Q: A phenylalanine sits among aliphatic and charged side chains at this site on a Clostridium helix-turn-helix protein, and the binder is an antibody Fv.

The target is: MLKMKLHIRLAEKRLTQKELAQITGIRLATISGYCNDNFKMISKEHLEILCKFFKCKISDLLEYEED

The starting design is: VH: QVQLVQSGAEVKKPGASVKVSCKAFGYTDSLLIIHWVRQAPGQGLEWVGWIILGVGQTNYAQKFQGRVTMTRDTSISTAYMELSRLRSDDTAVYYCARSWRLMAPFDIWGQGTMVTVSS VL: DIQMTQSPSSVSASVGDRVTIACRASESVSDYLNWYQQRPGKAPQLLIYAASNLYSGVPSRFSGSGSGTDFTLTINSLQPEDFATYYCQQTRLLKATFGGGTKLEIK

This is the structural model for those sequences.
């Protein structure tokens, strides 16, 4: 299954979802959806912003795990 | 009235370090984003990097990676930029500027700090 | 990093003239393109943001256009206070890059 790991990156930086929304301009509801596995689509622009902000690879945000 | 005030001019020898301060007045946003931009005499503007005051997260231009360190003291709303291993081509006016979020324009600028590196 | 190429590097013009300054990005910056004015001995000041939006207090003779890679600043009916250096800047992807500047001089 595909997993979004934004909550892990936030925890590592001791950042709240609200703070990340304020910094990046991404809607809080969208960030919350990414963190709580409540989404069907991920914005390409959001992935670029988040990778640049966290100085991480796409694989640090998205992981595909086989059952 | 939001205002950025920088520390005074510095004269340094090659190989030394310089630390410039930028204090924000009339503003208490803990997520204040401060950029540093330099301008050598007669030359254009060159972005050095940014720091988010409340968080301490930084991002540096590749050219300055390894020589620049940006820090802050949130208790006095002040950002700092330290540039090490100075050489003569680091002689420039160093500006701080704020943006209200990442990727936003720089709407408020400090007065600039002249750093002169000479032997 | 995204390179910003600004042209011309200098321009001579008279009061009342229309001046156009070009800015080109090495890759798309969408509309994350800003313009600044810098008078001699002063810090830069924001003129235009997001390619075409006039910053508060900026006279309407200034305008910006473009998107992606090609952008233009236009000054209609040049005034004495407009003789300064102009910079474009991209802010896409959490880094900033300035163009080389265009010095606008009185003819």
């Amino acid at each position: 299954m595909l997993k979004m790991k934004l909550h892990i990156r936030l925890a590592e930086k001791r950042l709240t979802q609200k703070e990340l929304a304020q910094i990046t301009g991404i809607r809080l509801a969208t960030i919350s959806g990414y963190c709580n596995d409540n989404f069907k689509m991920i914005s390409k622009e959001h992935l670029e912003i988040l990778c640049k902000f966290f100085k991480c690879k796409i694989s640090d945000l998205l992981e595909y795990e086989e059952d | 009235q939001v205002q950025l005030v920088q520390s005074g001019a510095e004269v340094k020898k090659p190989g030394a370090s310089v630390k410039v301060s930028c204090k924000a007045f009339g503003y208490t946003d803990s997520l204040l984003i401060i950029h540093w931009v330099r301008q050598a005499p007669g030359q254009g503007l060159e972005w050095v990097g940014w720091i988010i005051l409340g968080v301490g997260q930084t991002n540096y231009a590749q050219k300055f990676q390894g020589r620049v360190t940006m820090t802050r003291d949130t208790s006095i709303s002040t950002a700092y930029m330290e540039l090490s291993r100075l050489r003569s081509d680091d002689t420039a006016v160093y500006y701080c500027a704020r943006s209200w979020r990442l990727m936003a324009p720089f709407d408020i600028w400090g007065q600039g700090t002249m750093v002169t590196v000479s032997s | 990093d995204i390179q910003m190429t600004q042209s011309p590097s200098s321009v001579s013009a008279s009061v009342g003239d229309r001046v156009t300054i070009a800015c080109r990005a090495s890759e798309s910056v969408s509309d994350y393109l800003n313009w600044y004015q810098q008078r001699p001995g002063k810090a830069p000041q924001l003129l235009i943001y997001a390619a075409s939006n006039l910053y508060s207090g900026v006279p309407s003779r200034f305008s910006g256009s473009g998107s992606g890679t090609d952008f233009t600043l236009t000054i209609n009916s040049l005034q004495p206070e407009d003789f300064a250096t102009y910079y474009c800047q991209q802010t896409r992807l959490l880094k900033a890059t300035f163009g080389g500047g265009t010095k606008l001089e009185i003819k």

How do they meet?

A: That phenylalanine, Phe53, lies against H:Trp50, H:Leu102 and L:Leu94, while nearby Ile23 meets H:Leu31, H:Ile52 and H:Leu102. H: and L: mark the heavy and light chains, target residues have no prefix, and numbering is sequential along each chain. Every structure and outcome here is a computed prediction, untested by experiment.

Q: Up, down or flat: how does the L:R92Y variant affect binding?

A: Up, by prediction, making it the current lead. In CDR-L3, L:Arg92 forms a salt bridge with Glu48, whereas the tyrosine only grazes Glu45 and Glu48. These contacts do not explain the gain.

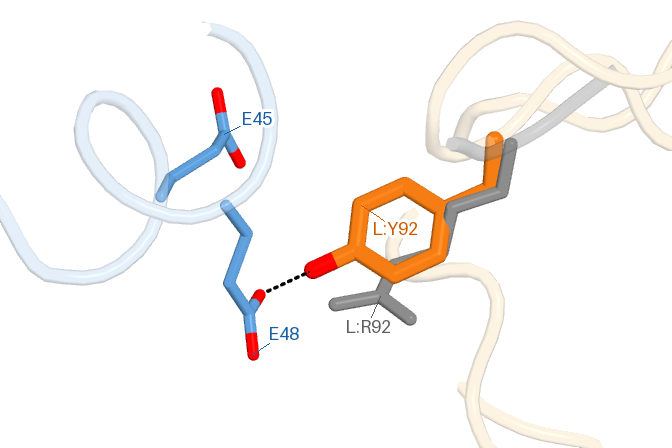
L:R92Y near Glu45 and Glu48, with the old side chain gray, the new one orange and target residues blue. Each close-up shows one of several predicted models, with close polar atoms joined by dashes; the text follows the consensus of the predictions, so the two can differ.

Q: Consider L:L94D. Does it raise, lower or preserve binding?

A: It is predicted to preserve it, and the lead stays. This CDR-L3 leucine rests against Lys52 and Phe53; aspartate keeps only Lys52. H:Ile52 also loses Phe53, while H:Leu102 gains Ile49 and L:Tyr32 settles against Glu45. A negative charge near Lys52 may offset the lost hydrophobic contact.

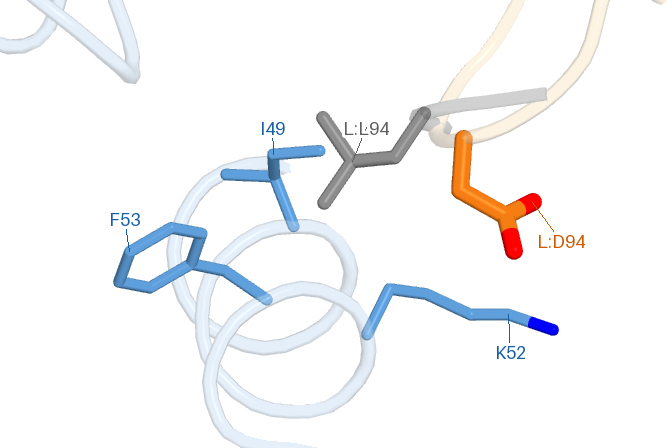
L:L94D with target Ile49, Lys52 and Phe53.

Q: Are H:G54K and H:W100L together likely to make the binder stickier?

A: Yes, stickier in the prediction, and both carry forward. H:Gly54 in CDR-H2 has no lasting contact, but lysine lies along Glu19 and forms a salt bridge with it. Position 100 in CDR-H3 only brushes Gln22 either way. H:Arg101 loses Gly25, and L:Tyr32 its hydrogen bond to Glu45. The new charge pair is a plausible cause, though neither replacement is tried alone.

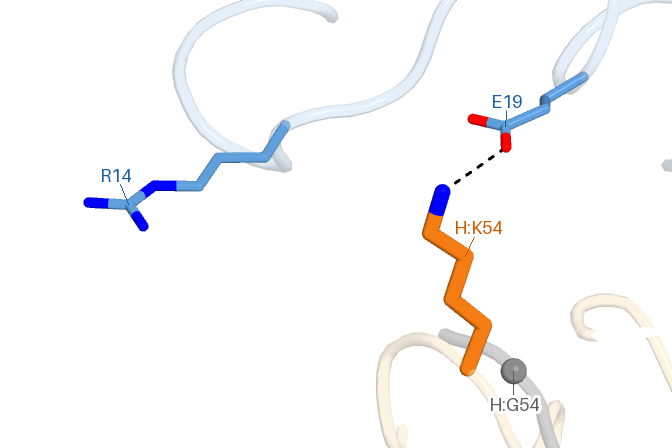
H:G54K with target Arg14 and Glu19.

Q: How would you describe the impact of L:L93D?

A: Negative, as modelled, so the leucine stays. From CDR-L3 it leans on Glu48 and Lys52, while aspartate scarcely reaches Lys52. L:Tyr92 also loses its packing against Glu45, although H:Gln57 gains Phe53 and H:Arg101 regains Gly25. Aspartate offers less nonpolar surface, and Glu48 may repel it.

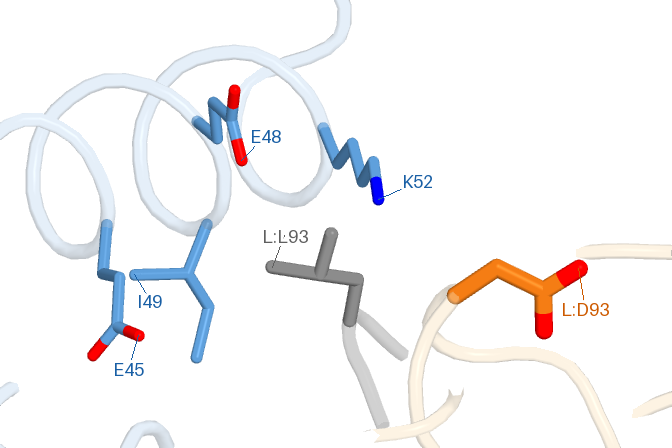
L:L93D with target Glu45, Glu48, Ile49 and Lys52.

Q: Does H:I52V undermine what the current lead does well, match it or build on it?

A: It builds on it, with better predicted binding, and becomes the lead. The smaller CDR-H2 side chain keeps Ile23 and gives up Phe53. Meanwhile H:Gln57 settles against Phe53, H:Thr58 adds a hydrogen bond to Lys55, and L:Leu93 shifts its packing from Lys52 to Ile49. Trimming one carbon may let the neighbors seat better.

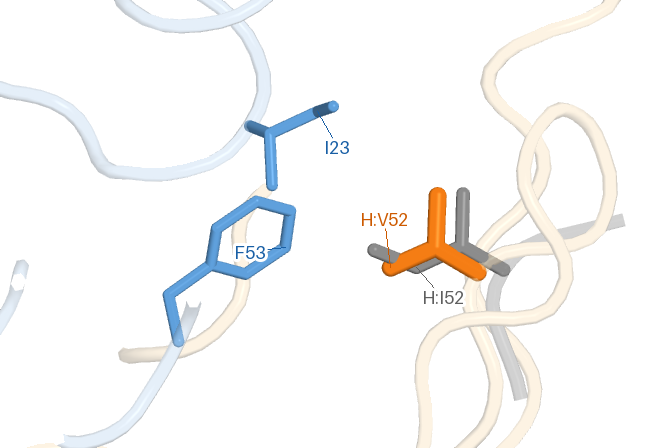
H:I52V with target Ile23 and Phe53.

Q: Would leaving H:T58Y off the panel mean missing a better binder?

A: No, it is expected to bind about the same, so the lead stands. H:Thr58 in CDR-H2 hydrogen-bonds to Lys55 through both backbone and side chain. Tyrosine lies against that lysine instead, apparently an even trade.

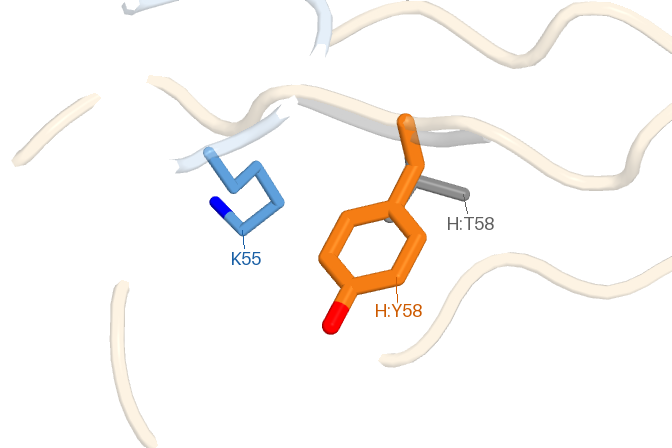
H:T58Y with target Lys55.

Q: Is binding up, down or flat with L:K95T?

A: Flat, by prediction, and the lead is unchanged. Neither lysine nor threonine at this CDR-L3 position keeps in touch with the target, which fits the lack of effect.

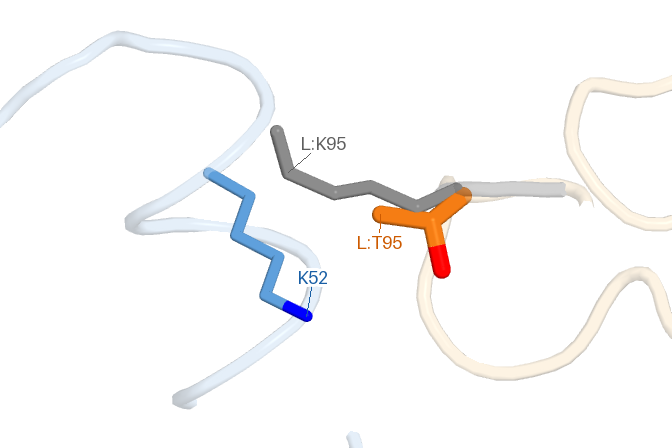
L:K95T with target Lys52.

Q: Take H:L102R. Does it raise, lower or preserve binding?

A: It lowers predicted binding sharply and is set aside. H:Leu102 in CDR-H3 nestles against Ile23 and Phe53, and its backbone hydrogen-bonds to that of Ile23. The arginine variant cannot be placed reliably on the target, so its contacts are unknown. Burying a long, charged side chain in this hydrophobic patch is probably costly.

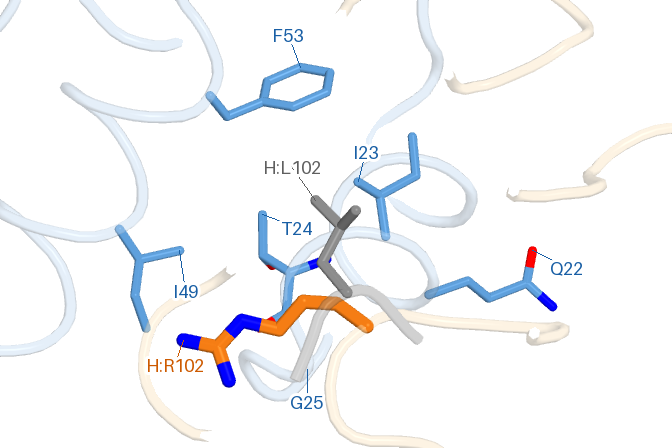
H:L102R with target Gln22, Ile23, Thr24, Gly25, Ile49 and Phe53.

Q: Is H:P105G with L:K95T likely to make the binder stickier?

A: Yes, it is predicted to be stickier, and the pair joins the lead. Neither proline nor glycine at 105 in CDR-H3 holds a target contact, and L:Thr95 only skims Lys52. Since L:K95T alone is flat on the same lead, the gain seems to need H:P105G, by itself or in combination. Glycine may free the loop to sit better, but the contacts do not show a cause.

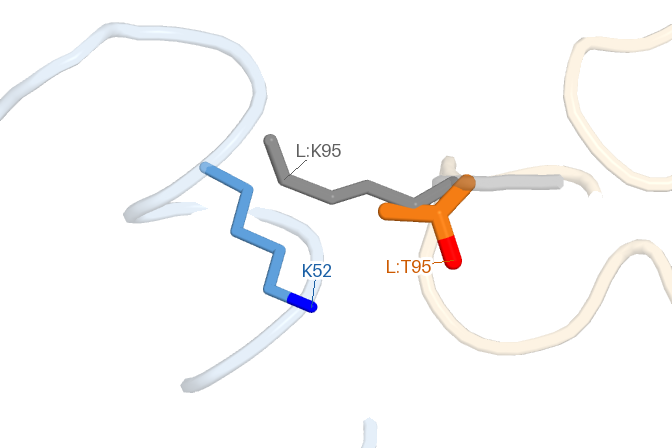
L:K95T in the paired variant, with target Lys52.

Q: What is the impact of L:L94W?

A: Strongly negative, as computed, so leucine remains. In the current lead it touches Ile49, Lys52 and Phe53; tryptophan retains only Lys52. H:Trp50 loses Phe53, and hydrogen bonds from H:Thr58 to Lys55 and L:Tyr92 to Glu45 disappear. H:Arg101 reaches Gly25 and L:Tyr32 bonds to Glu45, evidently without compensating. As the small aspartate is tolerated in an earlier lead, bulk is the likelier problem.

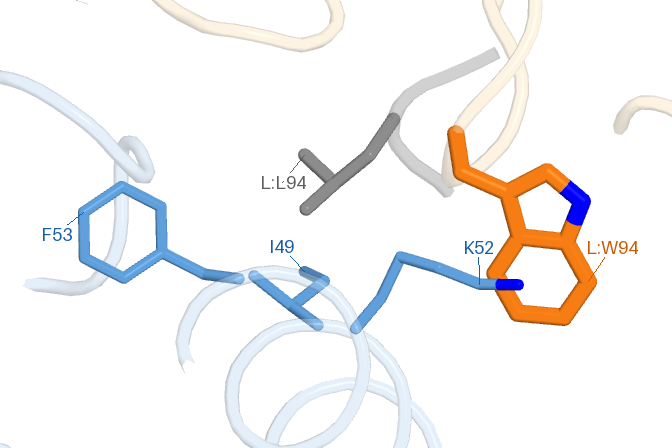
L:L94W with target Ile49, Lys52 and Phe53.

Q: Do H:R101T and H:L102Y together undermine the current lead, match it or build on it?

A: They undermine it badly in the prediction, and neither is kept. H:Arg101 makes glancing contact with Gln22, Ile23 and Gly25, while threonine rests on Gln22. Tyrosine at 102 abandons Ile23, Phe53 and the backbone hydrogen bond for Ala21, Gln22 and Gly25. H:Met103 also loses Ile49, and L:Leu94 loses Lys52. CDR-H3 seems displaced from the hydrophobic patch, though the blame cannot be divided between the replacements.

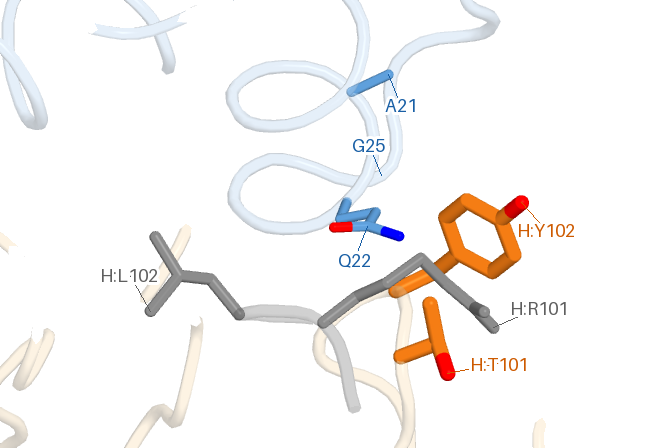
H:L102Y and H:R101T with target Ala21, Gln22 and Gly25, the old binder laid onto the new pose.

Q: If I skip H:S99A, do I miss a better binder?

A: No, modelled binding is about the same, and serine stays. Neither residue at this CDR-H3 position engages the target, so the hydroxyl appears dispensable.

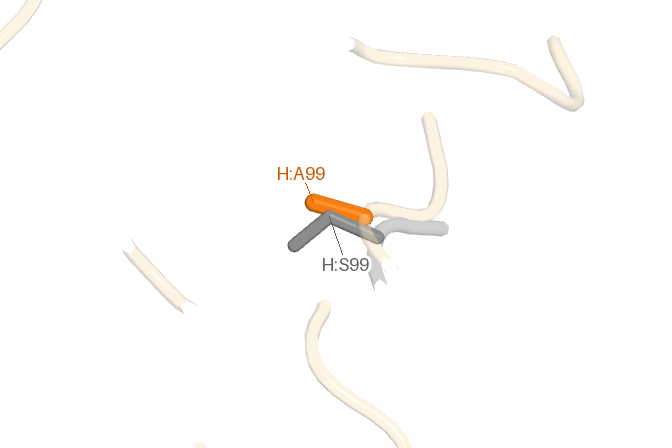
H:S99A, with no target residue close enough to draw.

Q: Up, down or flat for H:L102Y with H:M103H?

A: Far down, by prediction, so the lead holds. Tyrosine keeps the backbone hydrogen bond to Ile23 this time, but its packing moves from Ile23 and Phe53 to Thr24 and Ile49. Histidine at 103 meets Gly25, where methionine meets Ile49. Both variants with H:Tyr102 lose the leucine's packing, which suggests the ring fits poorly, although each carries a second replacement.

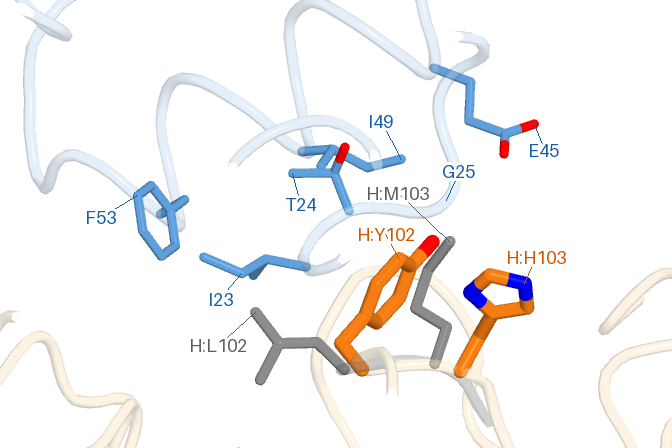
H:L102Y and H:M103H with target Ile23, Thr24, Gly25, Glu45, Ile49 and Phe53.

Q: Does L:L94I raise, lower or preserve binding?

A: It preserves computed binding, and the lead keeps leucine. Isoleucine touches the same Ile49, Lys52 and Phe53. With size and hydrophobicity matched, branching seems to matter little here.

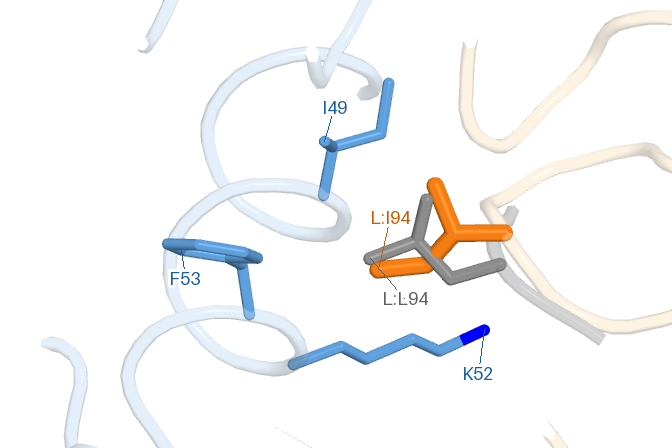
L:L94I with target Ile49, Lys52 and Phe53.

Q: Is H:V52A with H:L100V likely to give a stickier binder?

A: No, it is predicted to be much less sticky, and neither carries forward. Alanine at 52 loses valine's contact with Ile23, while position 100 still only brushes Gln22. L:Leu93 slips from Ile49 to Lys52, L:Tyr32 replaces L:Tyr92 in bonding to Glu45, and H:Lys54 gains Leu15. Alanine may be too short to cover Ile23, but H:L100V could also contribute.

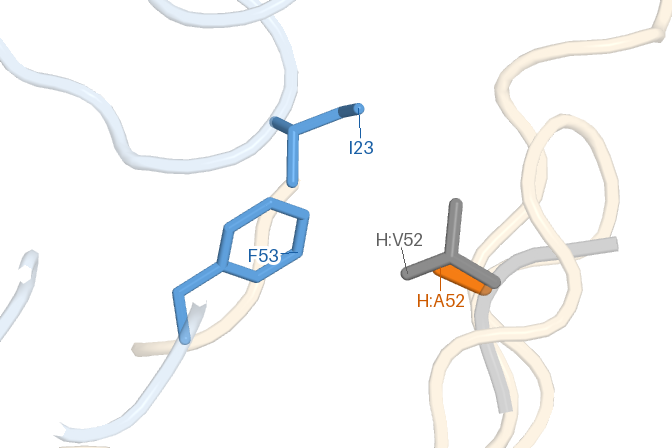
H:V52A with target Ile23 and Phe53.

Q: How would you describe the effect of H:Q57L?

A: Negligible, as modelled, so glutamine stays. From CDR-H2 it hydrogen-bonds to Lys13 and the backbone of Phe53, and also rests against Phe53. Leucine gives up those bonds but lies against both residues, so nonpolar contact may make up the difference.

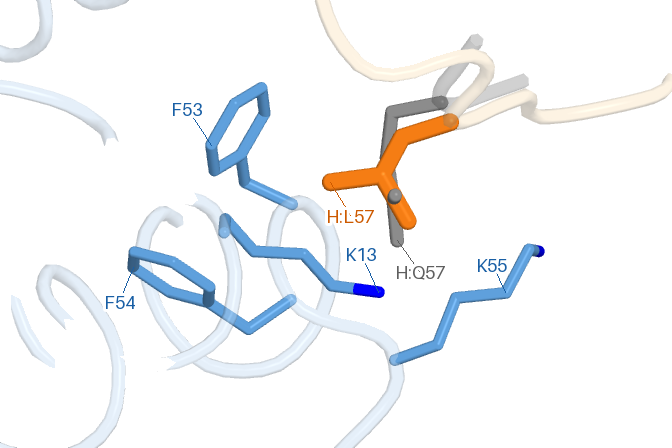
H:Q57L with target Lys13, Phe53, Phe54 and Lys55.

Q: Does H:M103I build on the current lead, keep pace or undermine it?

A: It undermines it, with weaker predicted binding, and is not kept. Methionine extends from CDR-H3 to Ile49, whereas isoleucine only grazes Thr24, and L:Tyr92 loses its hydrogen bond to Glu45. The shorter, branched side chain probably lacks methionine's flexible reach.

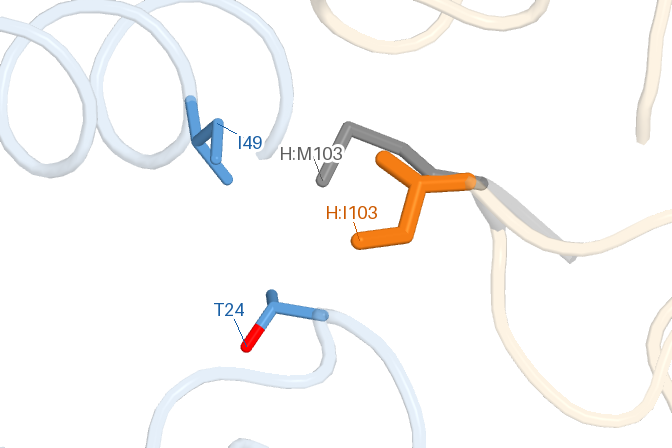
H:M103I with target Thr24 and Ile49.

Q: Would leaving out the variant with H:L31Y and L:L93W mean missing a better binder?

A: No, leave it out; predicted binding declines steeply. In CDR-H1, tyrosine keeps the leucine's contacts with Glu19 and Gln22 but loses Ile23. Tryptophan at L:93 keeps Glu48 but loses Ile49 and a backbone hydrogen bond to Lys52. H:Arg101 gains Gly25. Either ring, or both, may be too bulky to sit against the target's isoleucines.

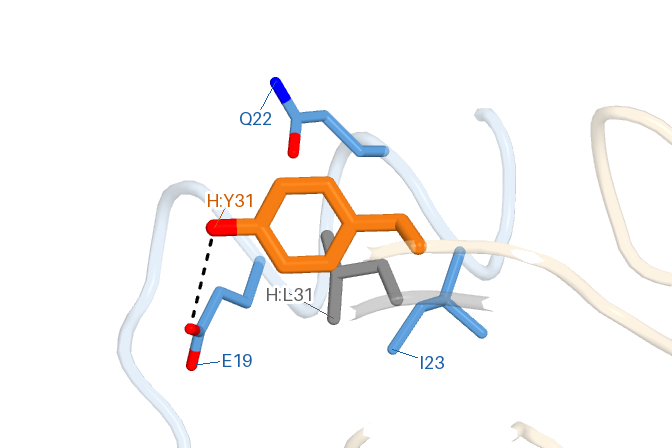
H:L31Y with target Glu19, Gln22 and Ile23.

Q: Which design ranks highest overall?

A: The one carrying H:I52V, H:G54K, H:W100L, H:P105G, L:R92Y and L:K95T. It is predicted to bind far better than the start, with a confidently modelled interface.

Its sequence is: VH: QVQLVQSGAEVKKPGASVKVSCKAFGYTDSLLIIHWVRQAPGQGLEWVGWIVLKVGQTNYAQKFQGRVTMTRDTSISTAYMELSRLRSDDTAVYYCARSLRLMAGFDIWGQGTMVTVSS VL: DIQMTQSPSSVSASVGDRVTIACRASESVSDYLNWYQQRPGKAPQLLIYAASNLYSGVPSRFSGSGSGTDFTLTINSLQPEDFATYYCQQTYLLTATFGGGTKLEIK

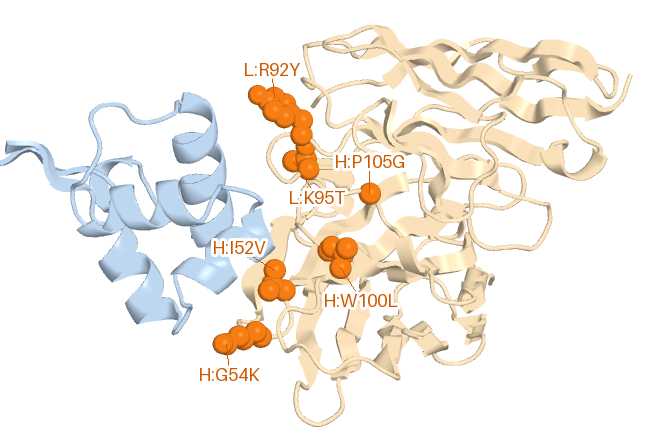
The whole final complex, with the target pale blue, the binder pale orange and side chains that differ from the start as orange spheres.

Q: What does this target want from a binder?

A: The predictions favor closely fitted hydrophobic cover over Ile23, Ile49 and Phe53, all on helices. H:Leu102 spans Ile23 and Phe53 and adds a backbone hydrogen bond. H:Leu31, H:Ile33 and H:Val52 surround Ile23, H:Trp50 meets Phe53, and flexible H:Met103 reaches Ile49 alongside L:Leu93. Leucine or isoleucine suits L:94.

Around that core, the favored design pairs H:Lys54 with Glu19 and L:Tyr92 with Glu45, and has glycine at H:105. Positions H:57 and H:58 accept either hydrogen bonding or packing.

The predictions disfavor arginine at H:102, aspartate at L:93, tryptophan at L:94 and isoleucine at H:103. Less certainly, because the evidence comes from paired replacements, they also argue against alanine at H:52 and aromatic rings at H:31, H:102, H:103 and L:93.